# Reading the changes in a minibinder against ribosomal protein L7

The target is 50S ribosomal protein L7 from Oscillospiraceae.

Target sequence: MNDKLLSALSLCRKAGRLKMGGDVVREEIMKGGARLVLLASDAAERTVRQMRFACEEGKVPLRMIPRTMDELWATAGKRYGVFAVCDGGFAKMIAGLLPPEGAETVEQ

Starting binder: SAIAEAVDEFADILRGMGSETADRMADYIKELMAEMEDSETALDELIIFVEHIIALVEYEIGELGDRDPRRLRRLRRALRRLRRLLRRLRRMQ

All structures and rankings here are computed predictions, and none has been checked by experiment.

## 1. Y59D

Binder Tyr59, on helix 3, lies against target Gly88, Gly89 and Lys92. With aspartate there, the mutant ranks far below the starting design, our first reference, and has no reliable placement on the target. Glycines leave backbone exposed for a flat ring to cover, which a short carboxylate probably cannot do.

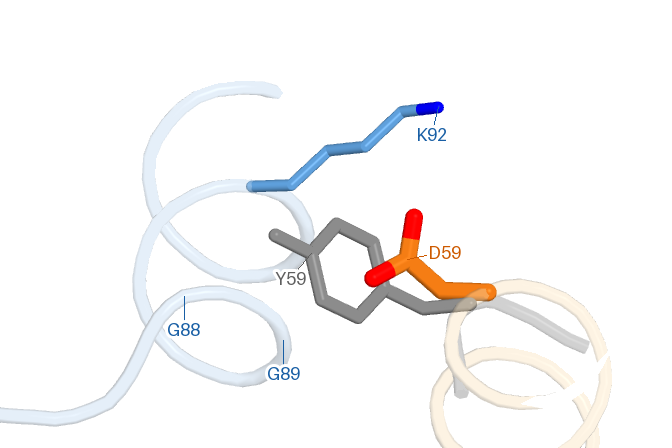
Y59D laid onto the reference pose, with the old side chain gray, the new one orange, and target Gly88, Gly89 and Lys92 blue. Throughout, dashed lines are the polar contacts of just the one model drawn; some don't hold up in repeat predictions, and the text doesn't count them.

## 2. E45D

This change shortens binder Glu45, a helix 3 residue that grazes target Asn2 and Ser7. It is expected to hurt. The binder docks differently, with Asp45 forming a salt bridge to target Arg49. Since the charge is unchanged, glutamate's reach may help maintain the original arrangement.

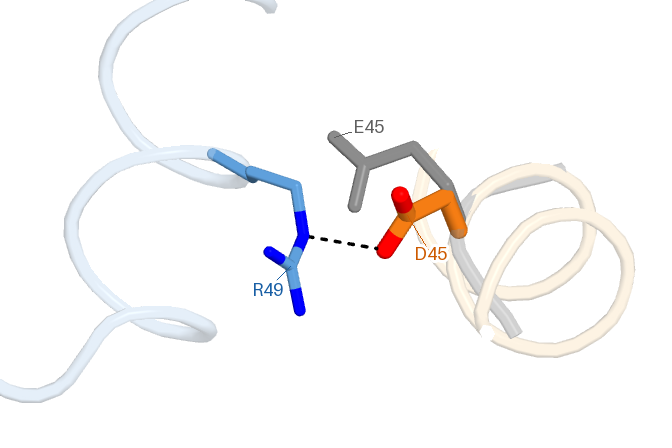
E45D beside target Arg49, with the old binder laid onto the new pose.

## 3. R24P

On helix 2, binder Arg24 hydrogen-bonds to the backbone of target Ala15, though it sits near the like charge of target Arg17. Proline ranks far worse, and no convincing complex emerges. Lacking an amide hydrogen, it probably disrupts the helix, outweighing any relief from repulsion.

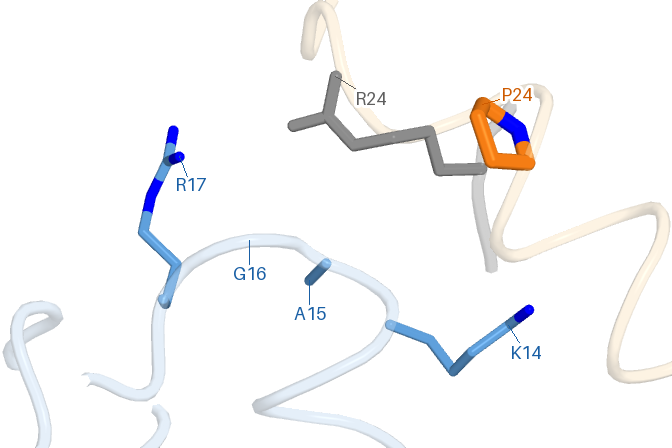
R24P beside target Lys14, Ala15, Gly16 and Arg17.

## 4. I53M

Binder Ile53, on helix 3, only brushes target Leu11. The methionine mutant is predicted to bind far worse, and its placement is uncertain. So small a contact hardly explains this; a longer, flexible side chain may disturb packing between the binder's helices.

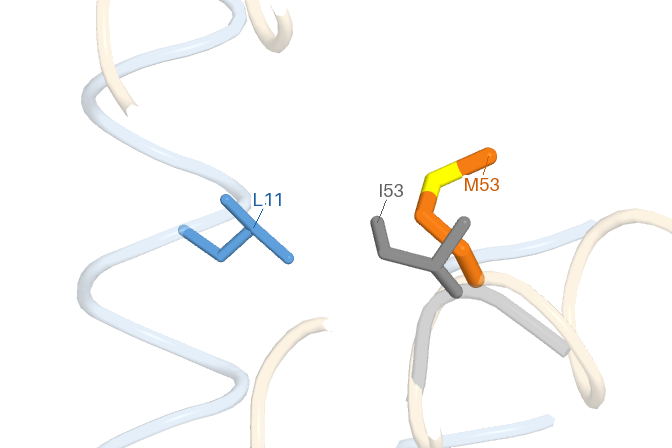
I53M next to target Leu11.

## 5. I29E and I53R

Binder Ile29, on helix 2, rests against target Leu11, which Ile53 also skims. Making both charged sends the ranking far lower and leaves no dependable pose. Burying charges beside a leucine is likely costly, though the two effects cannot be separated.

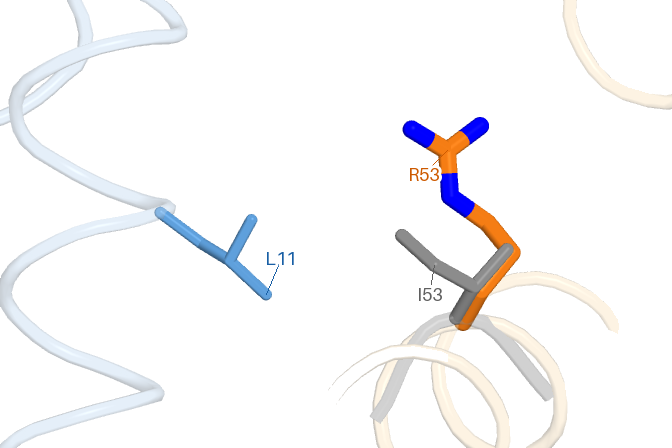
I53R near target Leu11, laid onto the reference pose.

## 6. T21Y and Y59Q

Binder Thr21, on helix 2, touches target Ala15 and hydrogen-bonds to Arg17, while binder Tyr59 covers the target's glycine pair and Lys92. Together the changes are expected to hurt badly. The binder finds no clear position, perhaps through crowding at 21, loss of the ring at 59, or both.

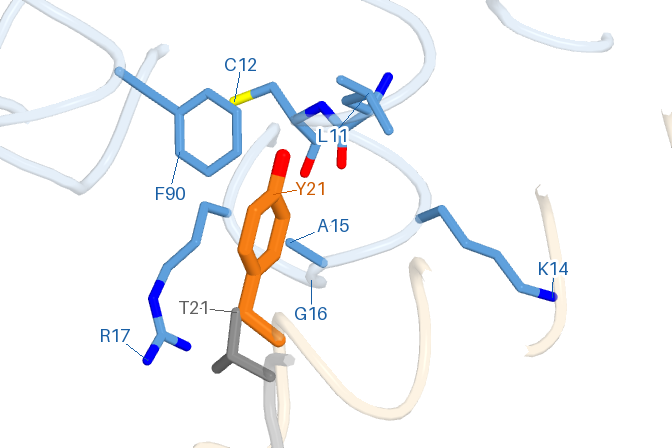
T21Y laid onto the reference pose, among target residues including Leu11, Ala15, Arg17 and Phe90.

## 7. E45R

Here the charge of binder Glu45 is reversed, beside target Asn2 and Ser7. The mutant ranks far worse, without a trustworthy pose. Arginine cannot accept hydrogen bonds as glutamate does, and it may be unwelcome near a target helix bearing several positive charges.

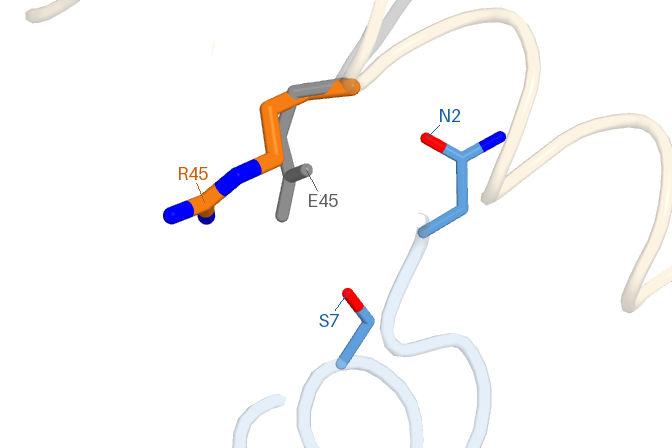
E45R with target Asn2 and Ser7.

## 8. A55S

Binder Ala55, on helix 3, makes no consistent contact with the target. Serine ranks better, so A55S joins the reference. Ser55 now sits against target Met93. A slightly larger side chain plausibly closes a gap, and no hydrogen bond to the target is evident.

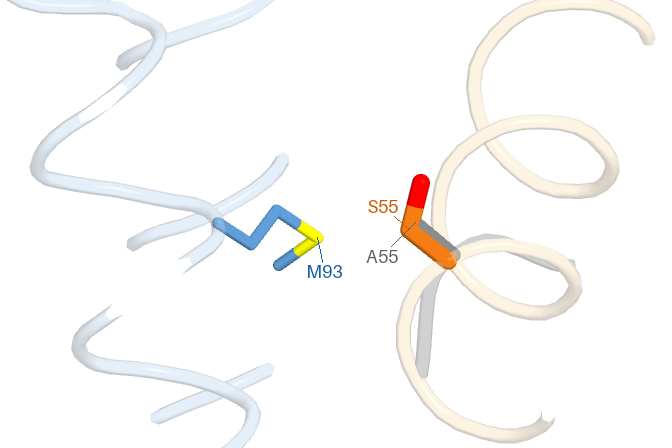
A55S beside target Met93.

## 9. I48Y

In the reference, binder Ile48 on helix 3 leans on target Asn2 and Lys4. Tyrosine is predicted to bind far worse, and the docking becomes unreliable. Its ring may be too bulky to fit against the start of the target helix.

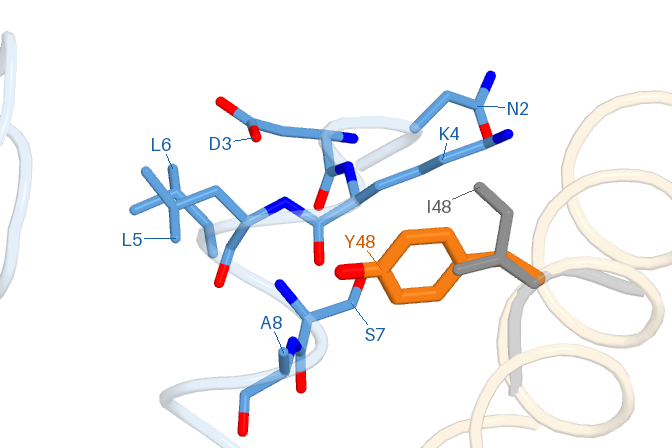
I48Y laid onto the reference pose, alongside target Asn2 through Ala8.

## 10. T41E and I53V

Both binder residues lie on helix 3 and make marginal contacts, Thr41 with target Asn2 and Ile53 with target Leu11. The pair ranks higher, and both changes are carried forward with A55S.

Glu41 has no stable target contact here, and Val53 still just reaches Leu11. Elsewhere, binder Arg24 trades its hydrogen bond to target Ala15 for packing against it, while binder Thr21 and Met25 lose touch with that alanine. The helices may settle differently, but the contacts do not explain the gain, and neither change can claim it alone.

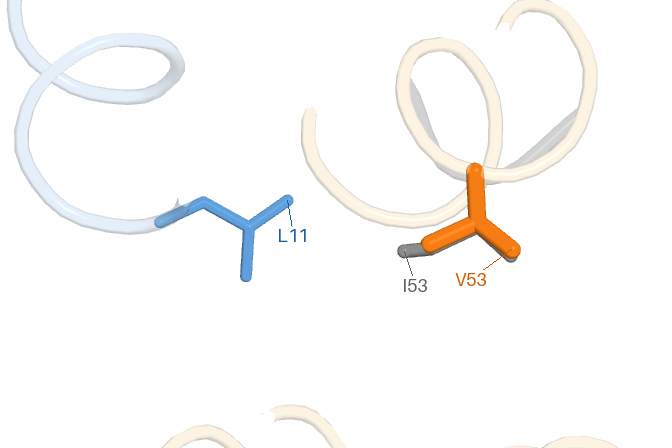
I53V next to target Leu11.

## 11. E45L

Binder Glu45 now hydrogen-bonds to target Ser7. Replacing it with leucine is expected to hurt greatly, and no pose is well supported. Leucine offers the serine hydroxyl no partner, a likely reason for the drop.

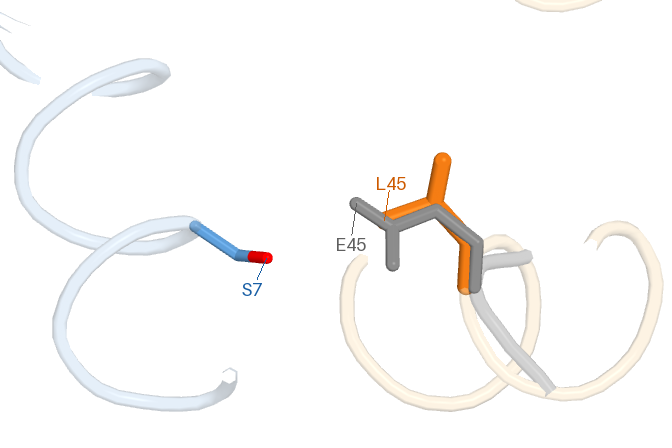
E45L near target Ser7, laid onto the reference pose.

## 12. R24P

Proline is tried again, now that binder Arg24 rests on target Ala15. The mutant ranks far lower. Pro24 only grazes target Lys14, and two hydrogen bonds disappear: binder Thr21 to target Arg17, and binder Glu45 to target Ser7. Losses on both helices suggest a distortion that spreads beyond the proline.

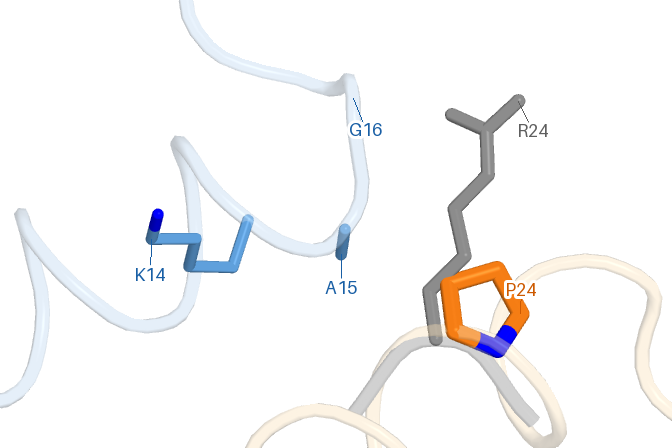
R24P with target Lys14, Ala15 and Gly16.

## 13. L56F

Binder Leu56, on helix 3, nestles against target Gly89, Phe90 and Met93. Predicted binding is far worse with phenylalanine. The ring keeps those partners and binder Met25 gains contact with Phe90, but binder Glu60 ends up near target Asp87. The extra bulk may shift the fit and bring these negative charges together.

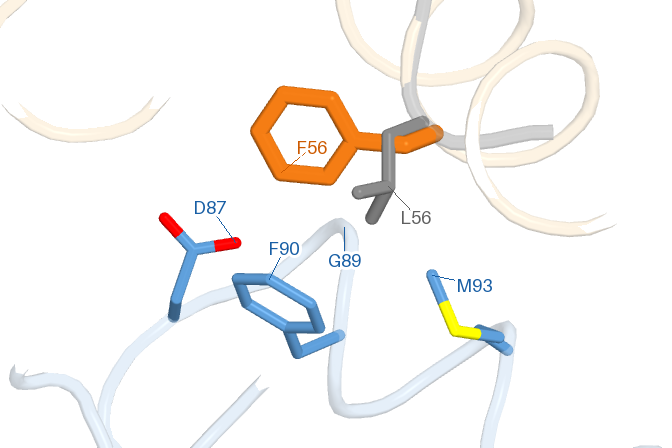
L56F among target Asp87, Gly89, Phe90 and Met93.

## 14. Y28F and E45I

Binder Tyr28, on helix 2, spans target Ser10, Leu11 and Lys14, while binder Glu45 bonds to target Ser7. This mutant ranks far worse and cannot be placed reliably. Given E45L, losing the glutamate could be enough, so the value of the tyrosine hydroxyl remains open.

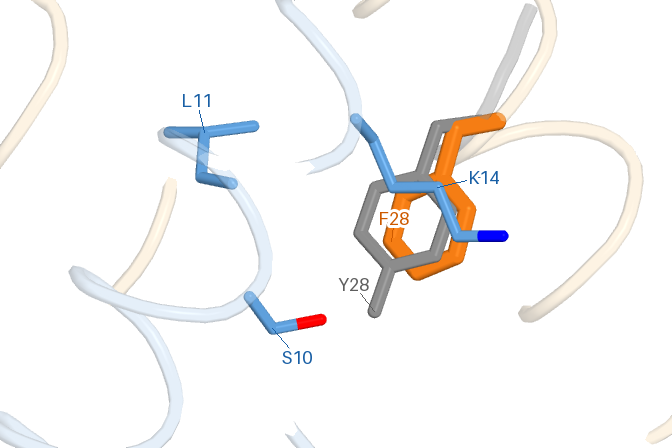
Y28F laid onto the reference pose, with target Ser10, Leu11 and Lys14.

## 15. E45A and E51L

Two acids leave the binder's helix 3: Glu45, the partner of target Ser7, and Glu51, which skims target Lys4. The result ranks far lower, with no settled binding geometry. The missing Ser7 bond is again a suspect, though weaker attraction to Lys4 could contribute.

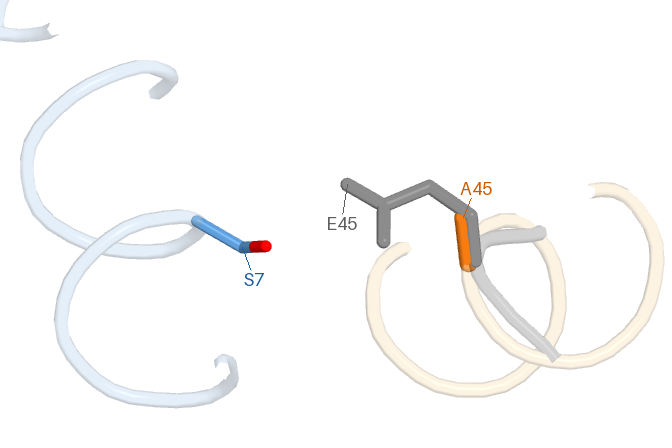
E45A beside target Ser7, laid onto the reference pose.

## 16. Y59E

Glutamate replaces the binder ring lying over target Gly88, Gly89 and Lys92. The change is expected to hurt severely. Glu59 still touches Gly89 and Lys92 and forms a salt bridge with the lysine, but loses Gly88; binder Tyr28 also leaves target Ser10. An exposed ion pair seems a poor substitute for the ring's broad coverage.

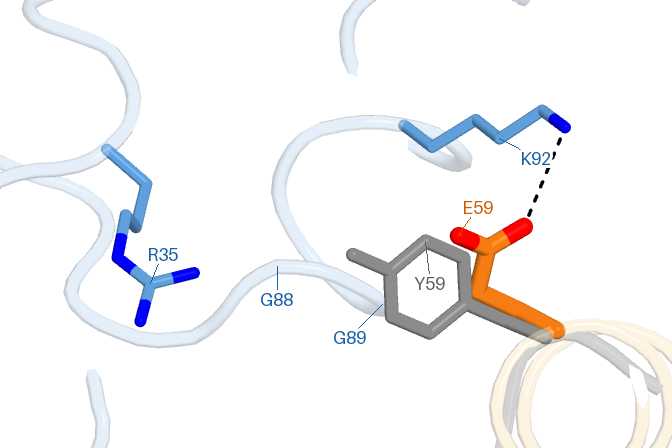
Y59E with target Arg35, Gly88, Gly89 and Lys92.

## 17. Y28E

Binder Tyr28 lies across target Ser10, Leu11 and Lys14. With glutamate, the design is predicted to bind far worse. Glu28 keeps only Lys14, now with a salt bridge, and binder Phe49 loses its packing against Leu11. Uncovering that leucine probably costs more than the charge pair returns.

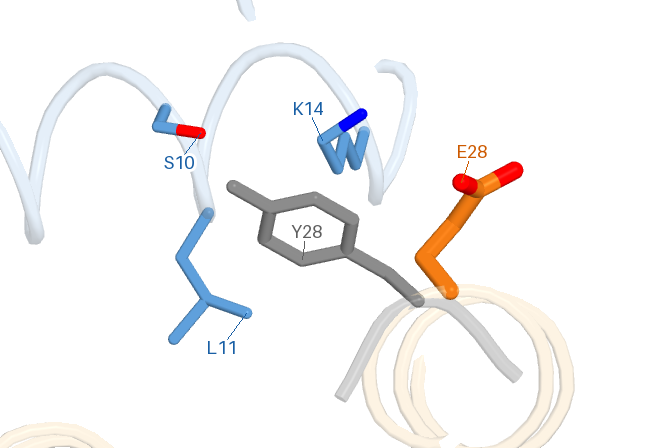
Y28E beside target Ser10, Leu11 and Lys14.

## 18. I29L and E45D

Binder Ile29 now only brushes target Leu11, and binder Glu45 holds target Ser7. These two conservative changes rank far worse together. The binder adopts another pose, where Leu29 has no lasting contact and Asp45 forms a salt bridge with target Arg49 and touches target Phe53. The resemblance to mutant 2 points to E45D as the cause of the move, though I29L may add to the penalty.

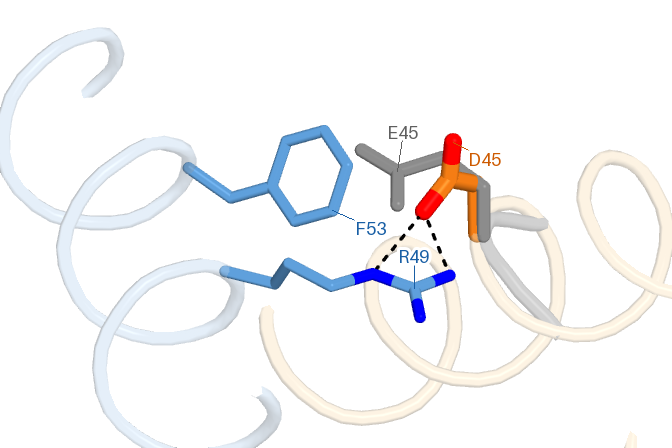
E45D with target Arg49 and Phe53, the old binder laid onto the new pose.

## 19. F49L

Binder Phe49, on helix 3, presses against target Leu11. Leucine is expected to help, and this mutant becomes the reference. Leu49 makes only a glancing contact with target Ser7, so added packing at this position is not the explanation. A smaller side chain may let its neighbours seat better.

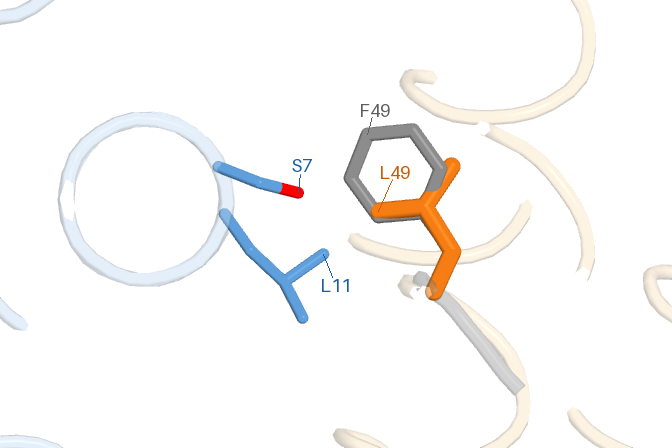
F49L with target Ser7 and Leu11.

## The final design and what the target wants

The best design is mutant 19, which carries T41E, F49L, I53V and A55S. It ranks far better than the start, and its interface is predicted with confidence.

Final binder: SAIAEAVDEFADILRGMGSETADRMADYIKELMAEMEDSEEALDELIILVEHVISLVEYEIGELGDRDPRRLRRLRRALRRLRRLLRRLRRMQ

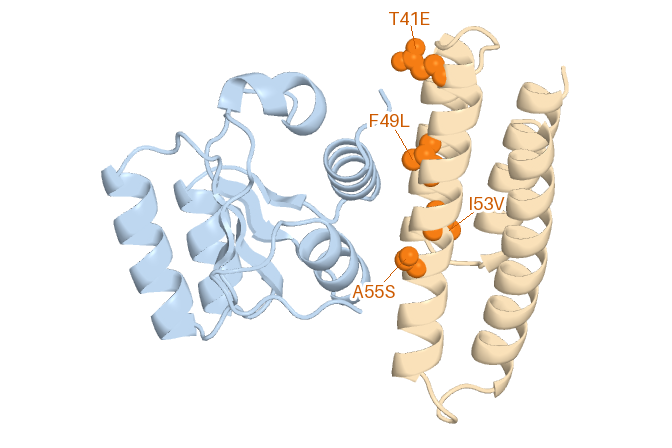
The whole final complex, with the target pale blue, the binder pale orange and side chains that differ from the start as orange spheres.

The predictions favor a binder that meets this target with two helices. On binder helix 2, Met25 and Tyr28 supply hydrophobic and aromatic cover for target Leu11, with the ring also reaching Ser10 and Lys14. Binder Thr21 hydrogen-bonds to target Arg17, and binder Arg24 rests on target Ala15.

Helix 3 begins with polar contacts: binder Glu41 hydrogen-bonds to target Met1 and Asn2, and binder Glu45 to target Asn2 and Ser7. Glutamate is favored at 45, where every mutant replacing it ranks lower. Further along, binder Ile48 meets target Asn2 and Lys4. Binder His52, never varied, bonds to the backbone of target Lys4 and touches Ser7, Ala8 and Met93. The target patch from Gly88 to Met93 favors a small serine at binder position 55, leucine at 56 and a tyrosine ring at 59. At the margins, leucine is preferred to phenylalanine at 49, while Val53 is supported only together with Glu41.

The predictions argue against proline at 24, larger rings at 48 or 56, methionine at 53, paired charges at 29 and 53, and trading either interface tyrosine for a salt bridge.